# Fitting a nanobody to the regulatory protein MunI

How does a binder grip a surface where asparagines and aspartates lie among small hydrophobic patches? Polar groups give up water when they are covered and need new partners, while nonpolar ones need a close fit. That is the problem posed by this site, formed by helices and loops of the regulatory protein MunI from Candidatus Roizmanbacteria.

Target sequence: MKYKHTYGRLGKEISRIRKAKDISQDNLAVNCNIDRSYLSEIEEGKANPSLKILCNIADGLNIQISQLFINI

Starting nanobody (VHH): QVQLQESGGGLVQAGGSLRLSCAASGTSLSINIMGWYRQAPGKERELVAGINTFGTTAYADSVKGRFTISRDNAKNTVYLQMNSLKPEDTAVYYCAVLVGPGLLTESTADYWGQGTQVTVSS

Predicted complex (target, then binder):
Amino acid sequence: MKYKHTYGRLGKEISRIRKAKDISQDNLAVNCNIDRSYLSEIEEGKANPSLKILCNIADGLNIQISQLFINI
Amino acid sequence: QVQLQESGGGLVQAGGSLRLSCAASGTSLSINIMGWYRQAPGKERELVAGINTFGTTAYADSVKGRFTISRDNAKNTVYLQMNSLKPEDTAVYYCAVLVGPGLLTESTADYWGQGTQVTVSS
């Protein structure tokens, strides 16, 4: 479980930014072309998303991908 | 060449229903993000409903519970079922497709239909 805490912090940061922008999980999942349940798993730190998925999420949140990793 | 053709618009009394269709050619809707947008006179075009390749759907708050987006991949067609229509739903409705990765917004869709008028009388 070498990266468990990193994925947990990443998921929390995604959730925080999404909620701050008043974006629903449904809206973000549609715009990032991912399954909604998979986005939920990512935000809970239960998934190992690829860089491609994270780039799509950052685009969907209208942020630089580096902003997801500032507090990791 | 991607072409989108909307149909099913018209005049309906408040409380009524309409089903819009968007038939696509030049691309497969099964591999694209699709959206329905609307634009009322004097207003900016807004996203009404979207559906991605996984079947995940999202709706504007103003239409949740009344509108349903769906897709029939065999017919390469996207639908918008509109129930409990209100005069505020009066607008030109557009379907749009985003080909490839990106964010589905009014300014980022790659292809647009010509639009179909929906008019809801009180």
């Amino acid at each position: 479980m070498k990266y468990k805490h990193t994925y947990g912090r990443l998921g929390k940061e995604i959730s925080r930014i999404r909620k701050a922008k008043d974006i629903s999980q449904d809206n973000l999942a549609v715009n990032c072309n991912i399954d909604r349940s998979y986005l939920s798993e990512i935000e809970e730190g239960k998934a190992n998303p690829s860089l491609k998925i994270l780039c799509n999420i950052a685009d969907g949140l209208n942020i630089q991908i580096s902003q997801l990793f500032i507090n990791i | 060449q991607v072409q989108l053709q909307e149909s099913g618009g018209g005049l309906v009394q408040a409380g009524g229903s309409l089903r819009l269709s968007c038939a696509a050619s030049g691309t497969s809707l099964s591999i694209n993000i699709m959206g329905w947008y609307r634009q009322a006179p004097g207003k900016e075009r807004e996203l009404v409903a979207g559906i991605n390749t996984f079947g995940t759907t999202a709706y504007a708050d103003s239409v949740k519970g009344r509108f349903t987006i769906s897709r029939d991949n065999a017919k390469n067609t996207v639908y918008l079922q509109m129930n409990s229509l209100k005069p505020e739903d009066t607008a030109v409705y557009y379907c749009a497709v985003l080909v490839g990765p990106g964010l589905l917004t009014e300014s980022t869709a790659d292809y647009w239909g010509q639009g179909t008028q929906v008019t809801v009388s009180s």

All structures and binding outcomes here are computed, not measured. Each candidate adds binder mutations to the best design so far. Numbering is sequential along each chain rather than by an antibody scheme, and CDR1 to CDR3 are the nanobody's binding loops.

## 1. Asn52→Gln + Leu103→Tyr

Asn52 in CDR2 hydrogen-bonds to the backbone of target Ala29 and Ile34, while Leu103 in CDR3 rests against target Asn31 and Gly60. Do these mutations make the binder stick better?

No, predicted binding is far worse, and no reliable pose emerges. Glutamine's extra carbon may push its amide past the backbone partners, though tyrosine could also be responsible.

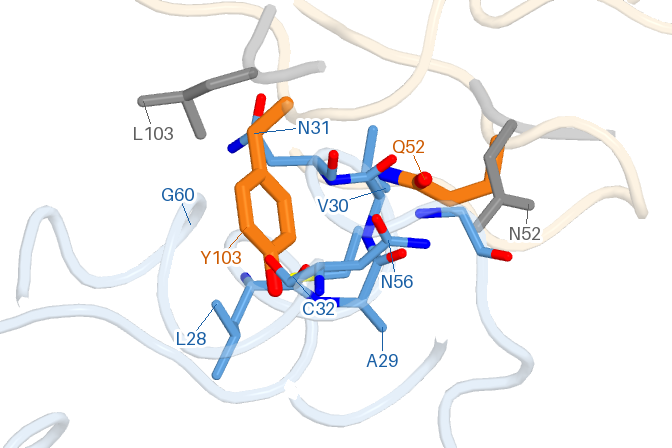
Asn52→Gln + Leu103→Tyr overlaid on the starting pose near target Ala29, Asn31 and Gly60, with old side chains gray, new ones orange and target residues blue. In every panel, a dashed line is a polar contact in that particular model; the text follows the consensus of the predictions, so the two can differ.

## 2. Gly50→Ser + Leu103→Ile

Gly50 in CDR2 grazes target Val30, and Leu103 lies against target Asn31 and Gly60. Is binding enhanced in this candidate?

No, it is predicted to be greatly diminished. The binder's placement is uncertain, but position 50 may lack room for a side chain.

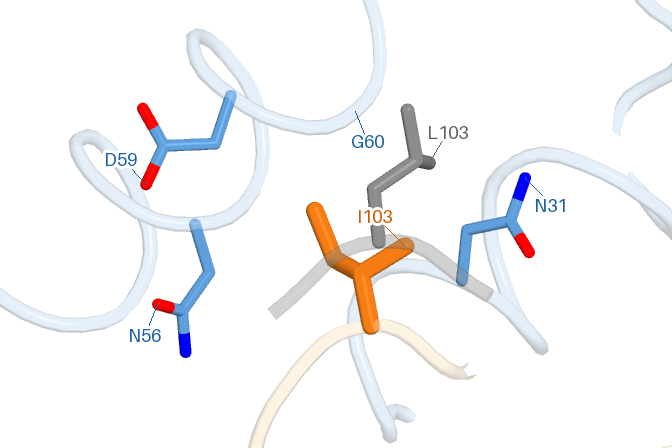
Leu103→Ile near target Asn31, Asp59 and Gly60.

## 3. Thr57→Asp + Leu103→Val

Thr57 in CDR2 brushes target Asp26 and Val30, while Leu103 meets target Asn31 and Gly60. What happens to affinity when both change?

Computed affinity falls, with no dependable pose. The added carboxylate might repel target Asp26, or valine might be too short to replace leucine.

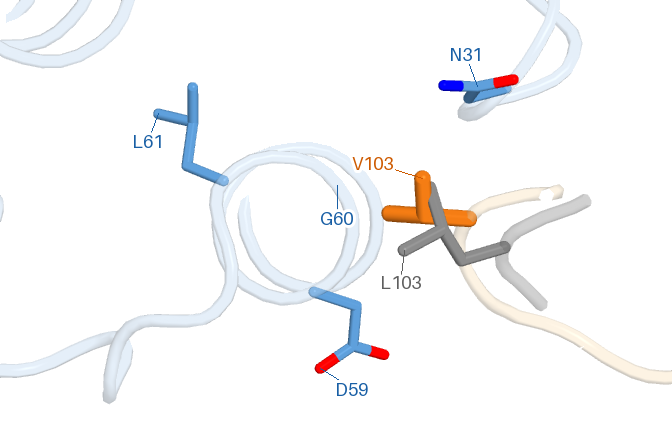
Leu103→Val near target Asn31, Gly60 and Leu61.

## 4. Asn52→Glu + Thr53→His

Asn52 bonds to the target backbone, and its CDR2 neighbor Thr53 hydrogen-bonds to target Asn33 through both backbone and side chain. Does this pair tighten the grip?

No, modelled binding is much worse, and the complex is unresolved. Glutamate's side chain cannot donate hydrogen bonds as asparagine's does, and histidine may fit poorly in place of threonine's hydroxyl.

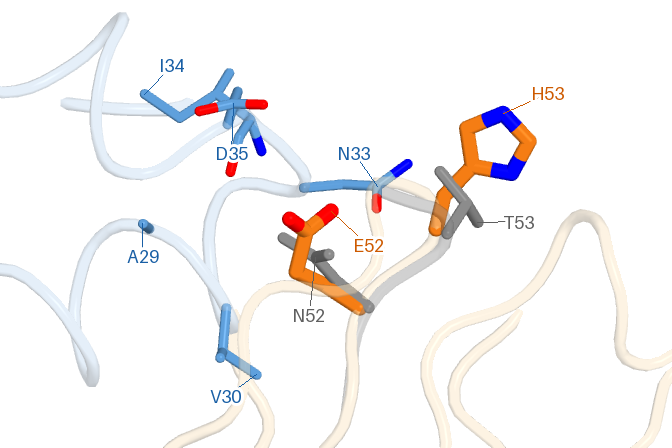
Asn52→Glu + Thr53→His overlaid on the starting pose near target Ala29, Asn33 and Ile34.

## 5. Leu103→Glu + Leu104→Tyr

Both CDR3 leucines meet target Asn31, Leu103 by packing and Leu104 by a backbone hydrogen bond. Is binding enhanced by replacing them?

No, it is sharply diminished in the prediction, without a trustworthy pose. Glutamate near target Asp59 may be unfavorable, or tyrosine's bulk may displace the loop.

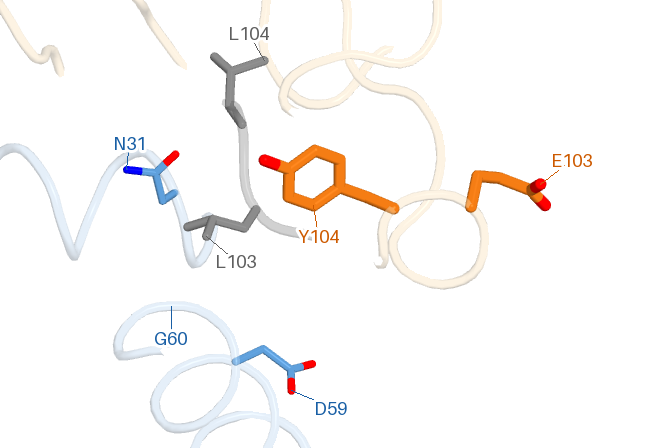
Leu103→Glu + Leu104→Tyr overlaid on the starting pose near target Asn31, Asp59 and Gly60.

## 6. Gly50→Thr + Asn52→Pro

Gly50 skims target Val30, and Asn52 bonds to the backbone of target Ala29 and Ile34. How does affinity respond to these mutations?

Predicted affinity falls steeply, and the binder finds no clear position. Proline cannot donate hydrogen bonds and restricts the backbone, so it probably disrupts CDR2; threonine may add crowding.

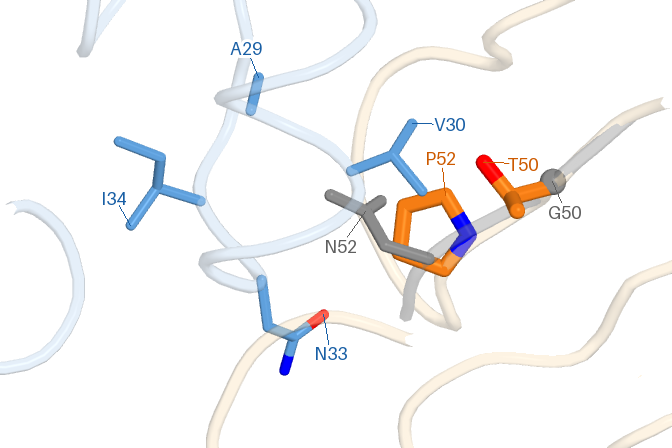
Gly50→Thr + Asn52→Pro overlaid on the starting pose near target Ala29, Val30 and Ile34.

## 7. Asn32→Val + Phe54→Ile

Asn32 in CDR1 has no lasting target contact, while Phe54 in CDR2 covers target Asn33, Ile34 and Asp35. Do these mutations help the binder stick?

Yes, predicted binding improves, and both are carried forward. Val32 still makes no steady contact, and Ile54 retains target Ile34 and Asp35. Binder Thr56 gains a hydrogen bond to the backbone of target Ile34 and packing against Asp35. Binder Ile33 shifts from target Asn33 to Asn31, while binder Ala58 leaves target Val30. The smaller residue at 54 may let CDR2 settle closer, although neither mutation is tested alone.

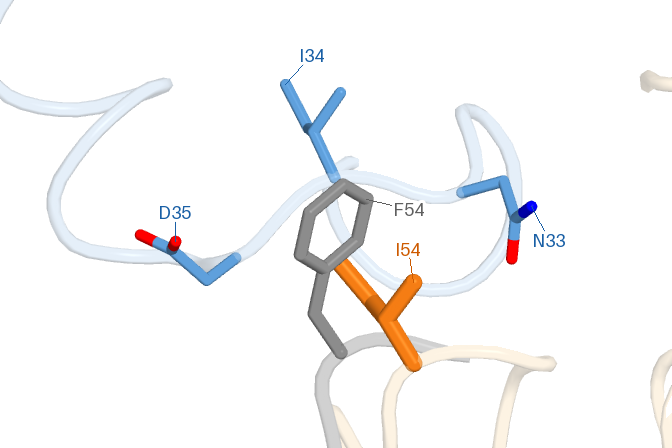
Phe54→Ile near target Asn33, Ile34 and Asp35.

## 8. Asn52→Gln + Gly102→Asn

Asn52 now bonds to the backbone of target Ala29, Val30 and Ile34, and the backbone of Gly102 in CDR3 bonds to target Asn31. Is binding enhanced by this pair?

No, computed binding is greatly diminished, with no convincing pose. Both candidates containing Gln52 fare badly, suggesting that the amide's reach matters.

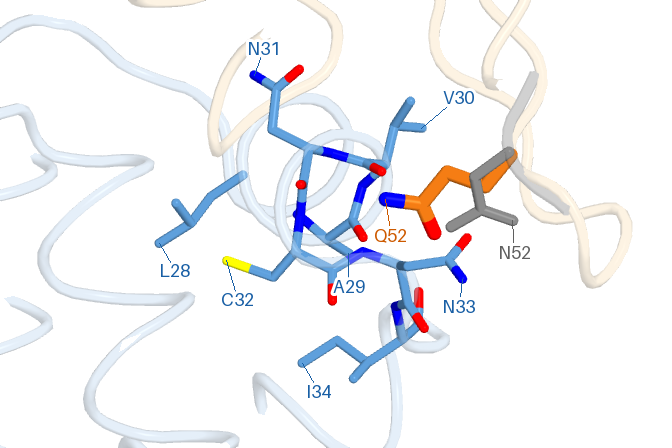
Asn52→Gln overlaid on the earlier pose near target Ala29, Val30 and Ile34.

## 9. Leu103→Asn + Leu104→Val

Leu103 now only grazes target Asn31 and Gly60, while Leu104 keeps its backbone bond to that asparagine. What becomes of affinity when both are shortened?

It is predicted to fall a long way, and the pose is uncertain. Asparagine may reach too little of the target, or valine's branching may disturb the backbone bond.

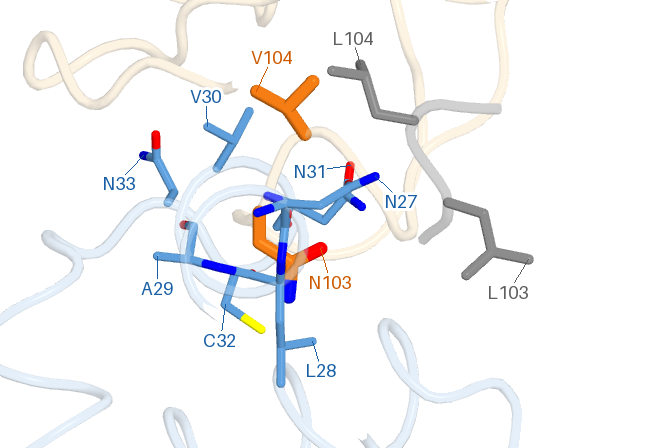
Leu103→Asn + Leu104→Val overlaid on the earlier pose near target Asn27, Val30 and Asn31.

## 10. Ile33→Val + Ile54→Phe

Binder Ile33 in CDR1 leans on target Val30 and Asn31, and Ile54 on target Ile34 and Asp35. Does this candidate stick better?

No, modelled binding is worse. Val33 touches target Asn33 instead, and Phe54 resumes its original contacts. Binder Thr56 regains target Arg36 but loses Asp35 and its bond to Ile34. This largely reverses candidate 7's rearrangement, which may explain the decline.

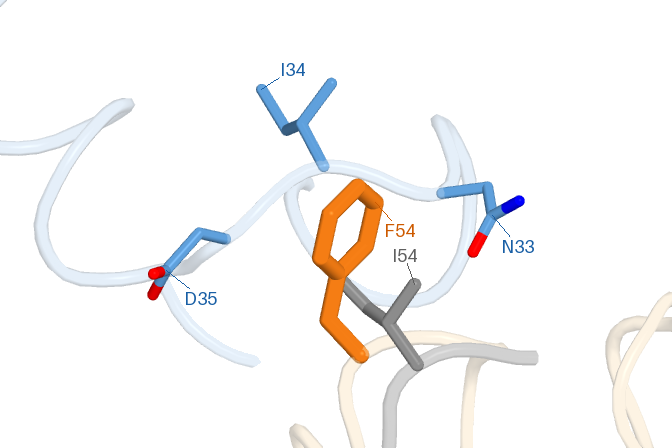
Ile54→Phe near target Asn33, Ile34 and Asp35.

## 11. Pro101→Trp + Gly102→Gln

In CDR3, Pro101 sits against target Asp59, and Gly102 makes a backbone bond to target Asn31. Is binding enhanced by larger residues here?

No, it is predicted to be essentially unaltered, and neither mutation is kept. Trp101 still meets target Asp59, while Gln102 only brushes target Asn31. This stretch seems able to accept some bulk, though a gain and a loss could be cancelling.

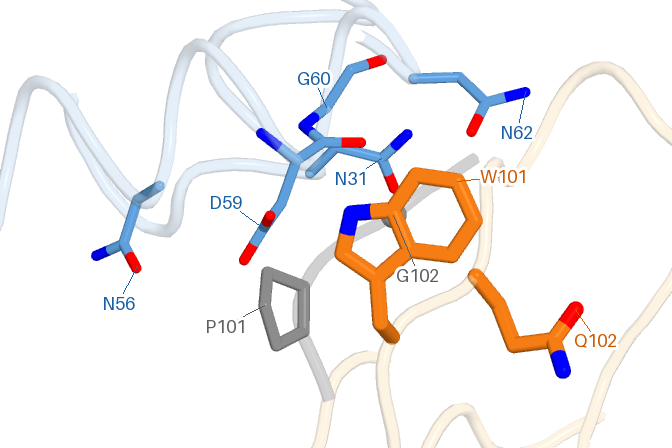
Pro101→Trp + Gly102→Gln near target Asn31, Asn56 and Asp59.

## 12. Ile33→Val + Gly50→Gln

Binder Ile33 contacts target Val30 and Asn31, and Gly50 lightly touches the same valine. What happens to affinity with these mutations?

Computed affinity drops sharply, leaving no reliable pose. The loss exceeds that of candidate 10, which also has Val33, so crowding at position 50 is a plausible cause.

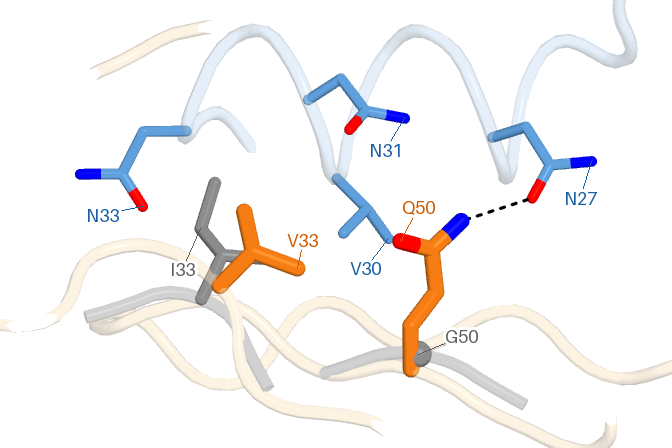
Ile33→Val + Gly50→Gln near target Val30, Asn31 and Asn33.

## 13. Ile54→Phe + Pro101→Gly

Ile54 rests on target Ile34 and Asp35, and Pro101 on target Asp59. Does changing both give a better hold?

No, predicted binding is far worse. Phe54 adds contact with target Asn33, but binder Thr56 loses target Asp35, and Gly101 has no stable contact. Removing proline's ring may cost both packing and loop rigidity.

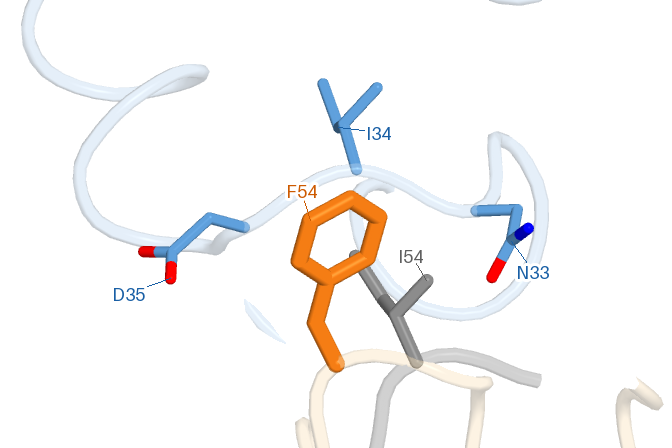
Ile54→Phe beside target Asn33, Ile34 and Asp35.

## 14. Gly50→Thr + Ile54→Thr

Gly50 just reaches target Val30, while Ile54 covers target Ile34 and Asp35. Is binding enhanced by threonine at both positions?

No, modelled binding is severely diminished, with no clear placement. Position 50 may again be crowded, and Thr54 offers less nonpolar surface.

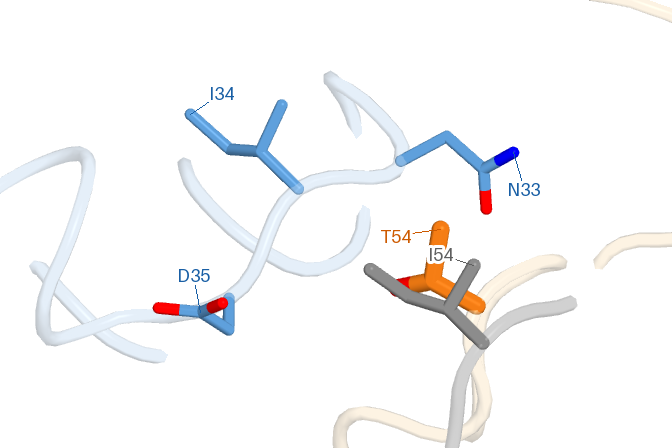
Ile54→Thr overlaid on the earlier pose near target Asn33, Ile34 and Asp35.

## 15. Leu29→Ser + Leu103→Gln

Binder Leu29 in CDR1 makes no steady contact, and Leu103 skims target Asn31 and Gly60. What happens to affinity when both become polar?

Predicted affinity rises, making this the best design so far. Ser29 stays off the interface, while Gln103 lightly touches target Ile23, Asn31, Asp59, Gly60 and Asn62. Binder Val32 gains target Asn33, Pro101 gains target Asn56, and Gly102 now bonds backbone to backbone with target Asn31. A long, neutral amide probably suits this largely polar patch, though Ser29 may contribute indirectly.

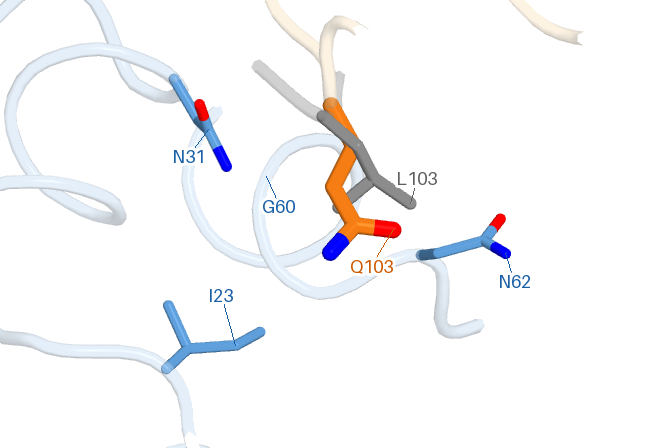
Leu103→Gln near target Ile23, Asn31, Gly60 and Asn62.

## 16. Val32→Phe + Gly102→Ala

Binder Val32 lies against target Asn33, and Gly102 shares its backbone bond with target Asn31. Does enlarging both make the binder stick better?

No, computed binding is much worse, and no pose is dependable. The ring may crowd target Asn33, or alanine may strain CDR3. Candidate 11 tolerates Gln102 in a different setting, so glycine is not clearly essential.

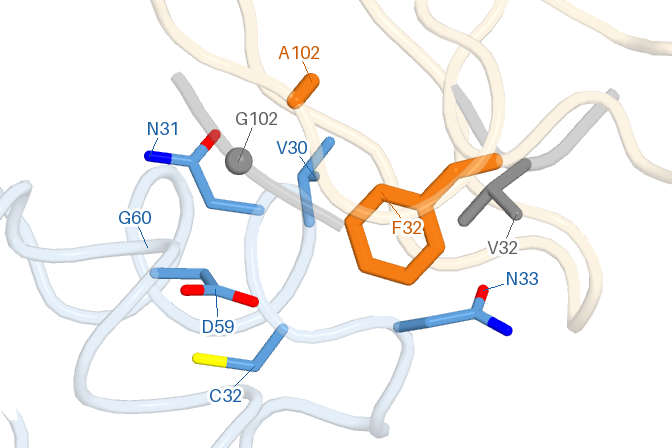
Val32→Phe + Gly102→Ala overlaid on the earlier pose near target Asn31, Asn33 and Gly60.

## 17. Leu98→Lys + Glu106→Pro

Neither of these CDR3 residues has a steady target contact. Is binding enhanced by changing them?

Yes, predicted binding is enhanced, and both mutations are kept. Neither new residue contacts the target steadily, but binder Gln103 gains a hydrogen bond to the backbone of target Gly60. The effect appears indirect: proline may stiffen the loop, or the more positive charge may suit the site's aspartates.

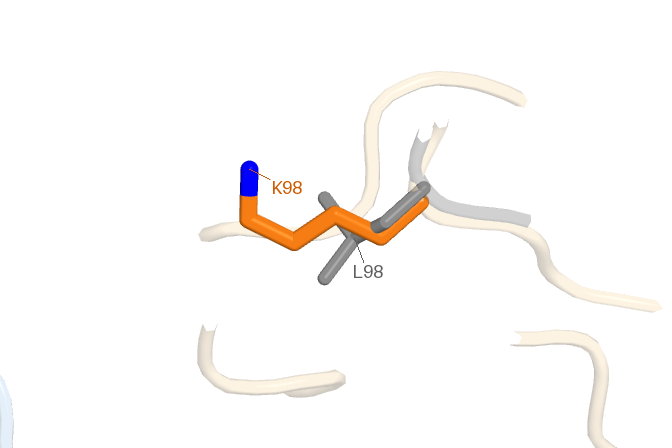
Leu98→Lys, with no target residue close enough to be drawn.

## The resulting design

Candidate 17 is the best overall, with predicted binding far better than the start and a confidently modelled interface. It carries Leu29→Ser + Asn32→Val + Phe54→Ile + Leu98→Lys + Leu103→Gln + Glu106→Pro.

Final sequence: QVQLQESGGGLVQAGGSLRLSCAASGTSSSIVIMGWYRQAPGKERELVAGINTIGTTAYADSVKGRFTISRDNAKNTVYLQMNSLKPEDTAVYYCAVKVGPGQLTPSTADYWGQGTQVTVSS

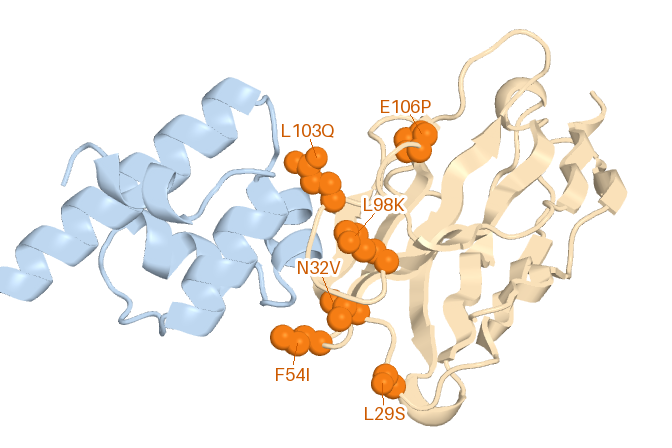
The whole final complex, with the target pale blue, the binder pale orange and side chains that differ from the start as orange spheres.

## What this target wants from a binder

The predictions favor hydrogen bonds to the target's backbone, surrounded by compact packing. Because mutations come in pairs, preferences at single positions remain inferences.

In CDR2, they favor the short amide of Asn52 against the backbone of target Ala29, Val30 and Ile34. Small hydroxyl-bearing residues support it, with Thr53 bonding to target Asn33 and Thr56 to target Ile34. Modest aliphatic side chains supply the packing: binder Val32 on target Asn33, binder Ile33 on target Val30 and Asn31, Ile54 on target Asn33 and Ile34, and Ala58 on target Asp26 and Asn27.

In CDR3, they favor Pro101 against target Asn56, Gly102 bonded to the backbone of target Asn31, and the long, neutral Gln103 reaching the backbone of target Gly60. Lys98 and Pro106 together appear to help from outside the interface.

The predictions argue against replacing binder Asn52, adding a side chain at 50, placing phenylalanine at 32 or 54, or putting glycine at 101. Acidic residues at binder positions 57 and 103, near target aspartates, also appear only in candidates with weaker predicted binding.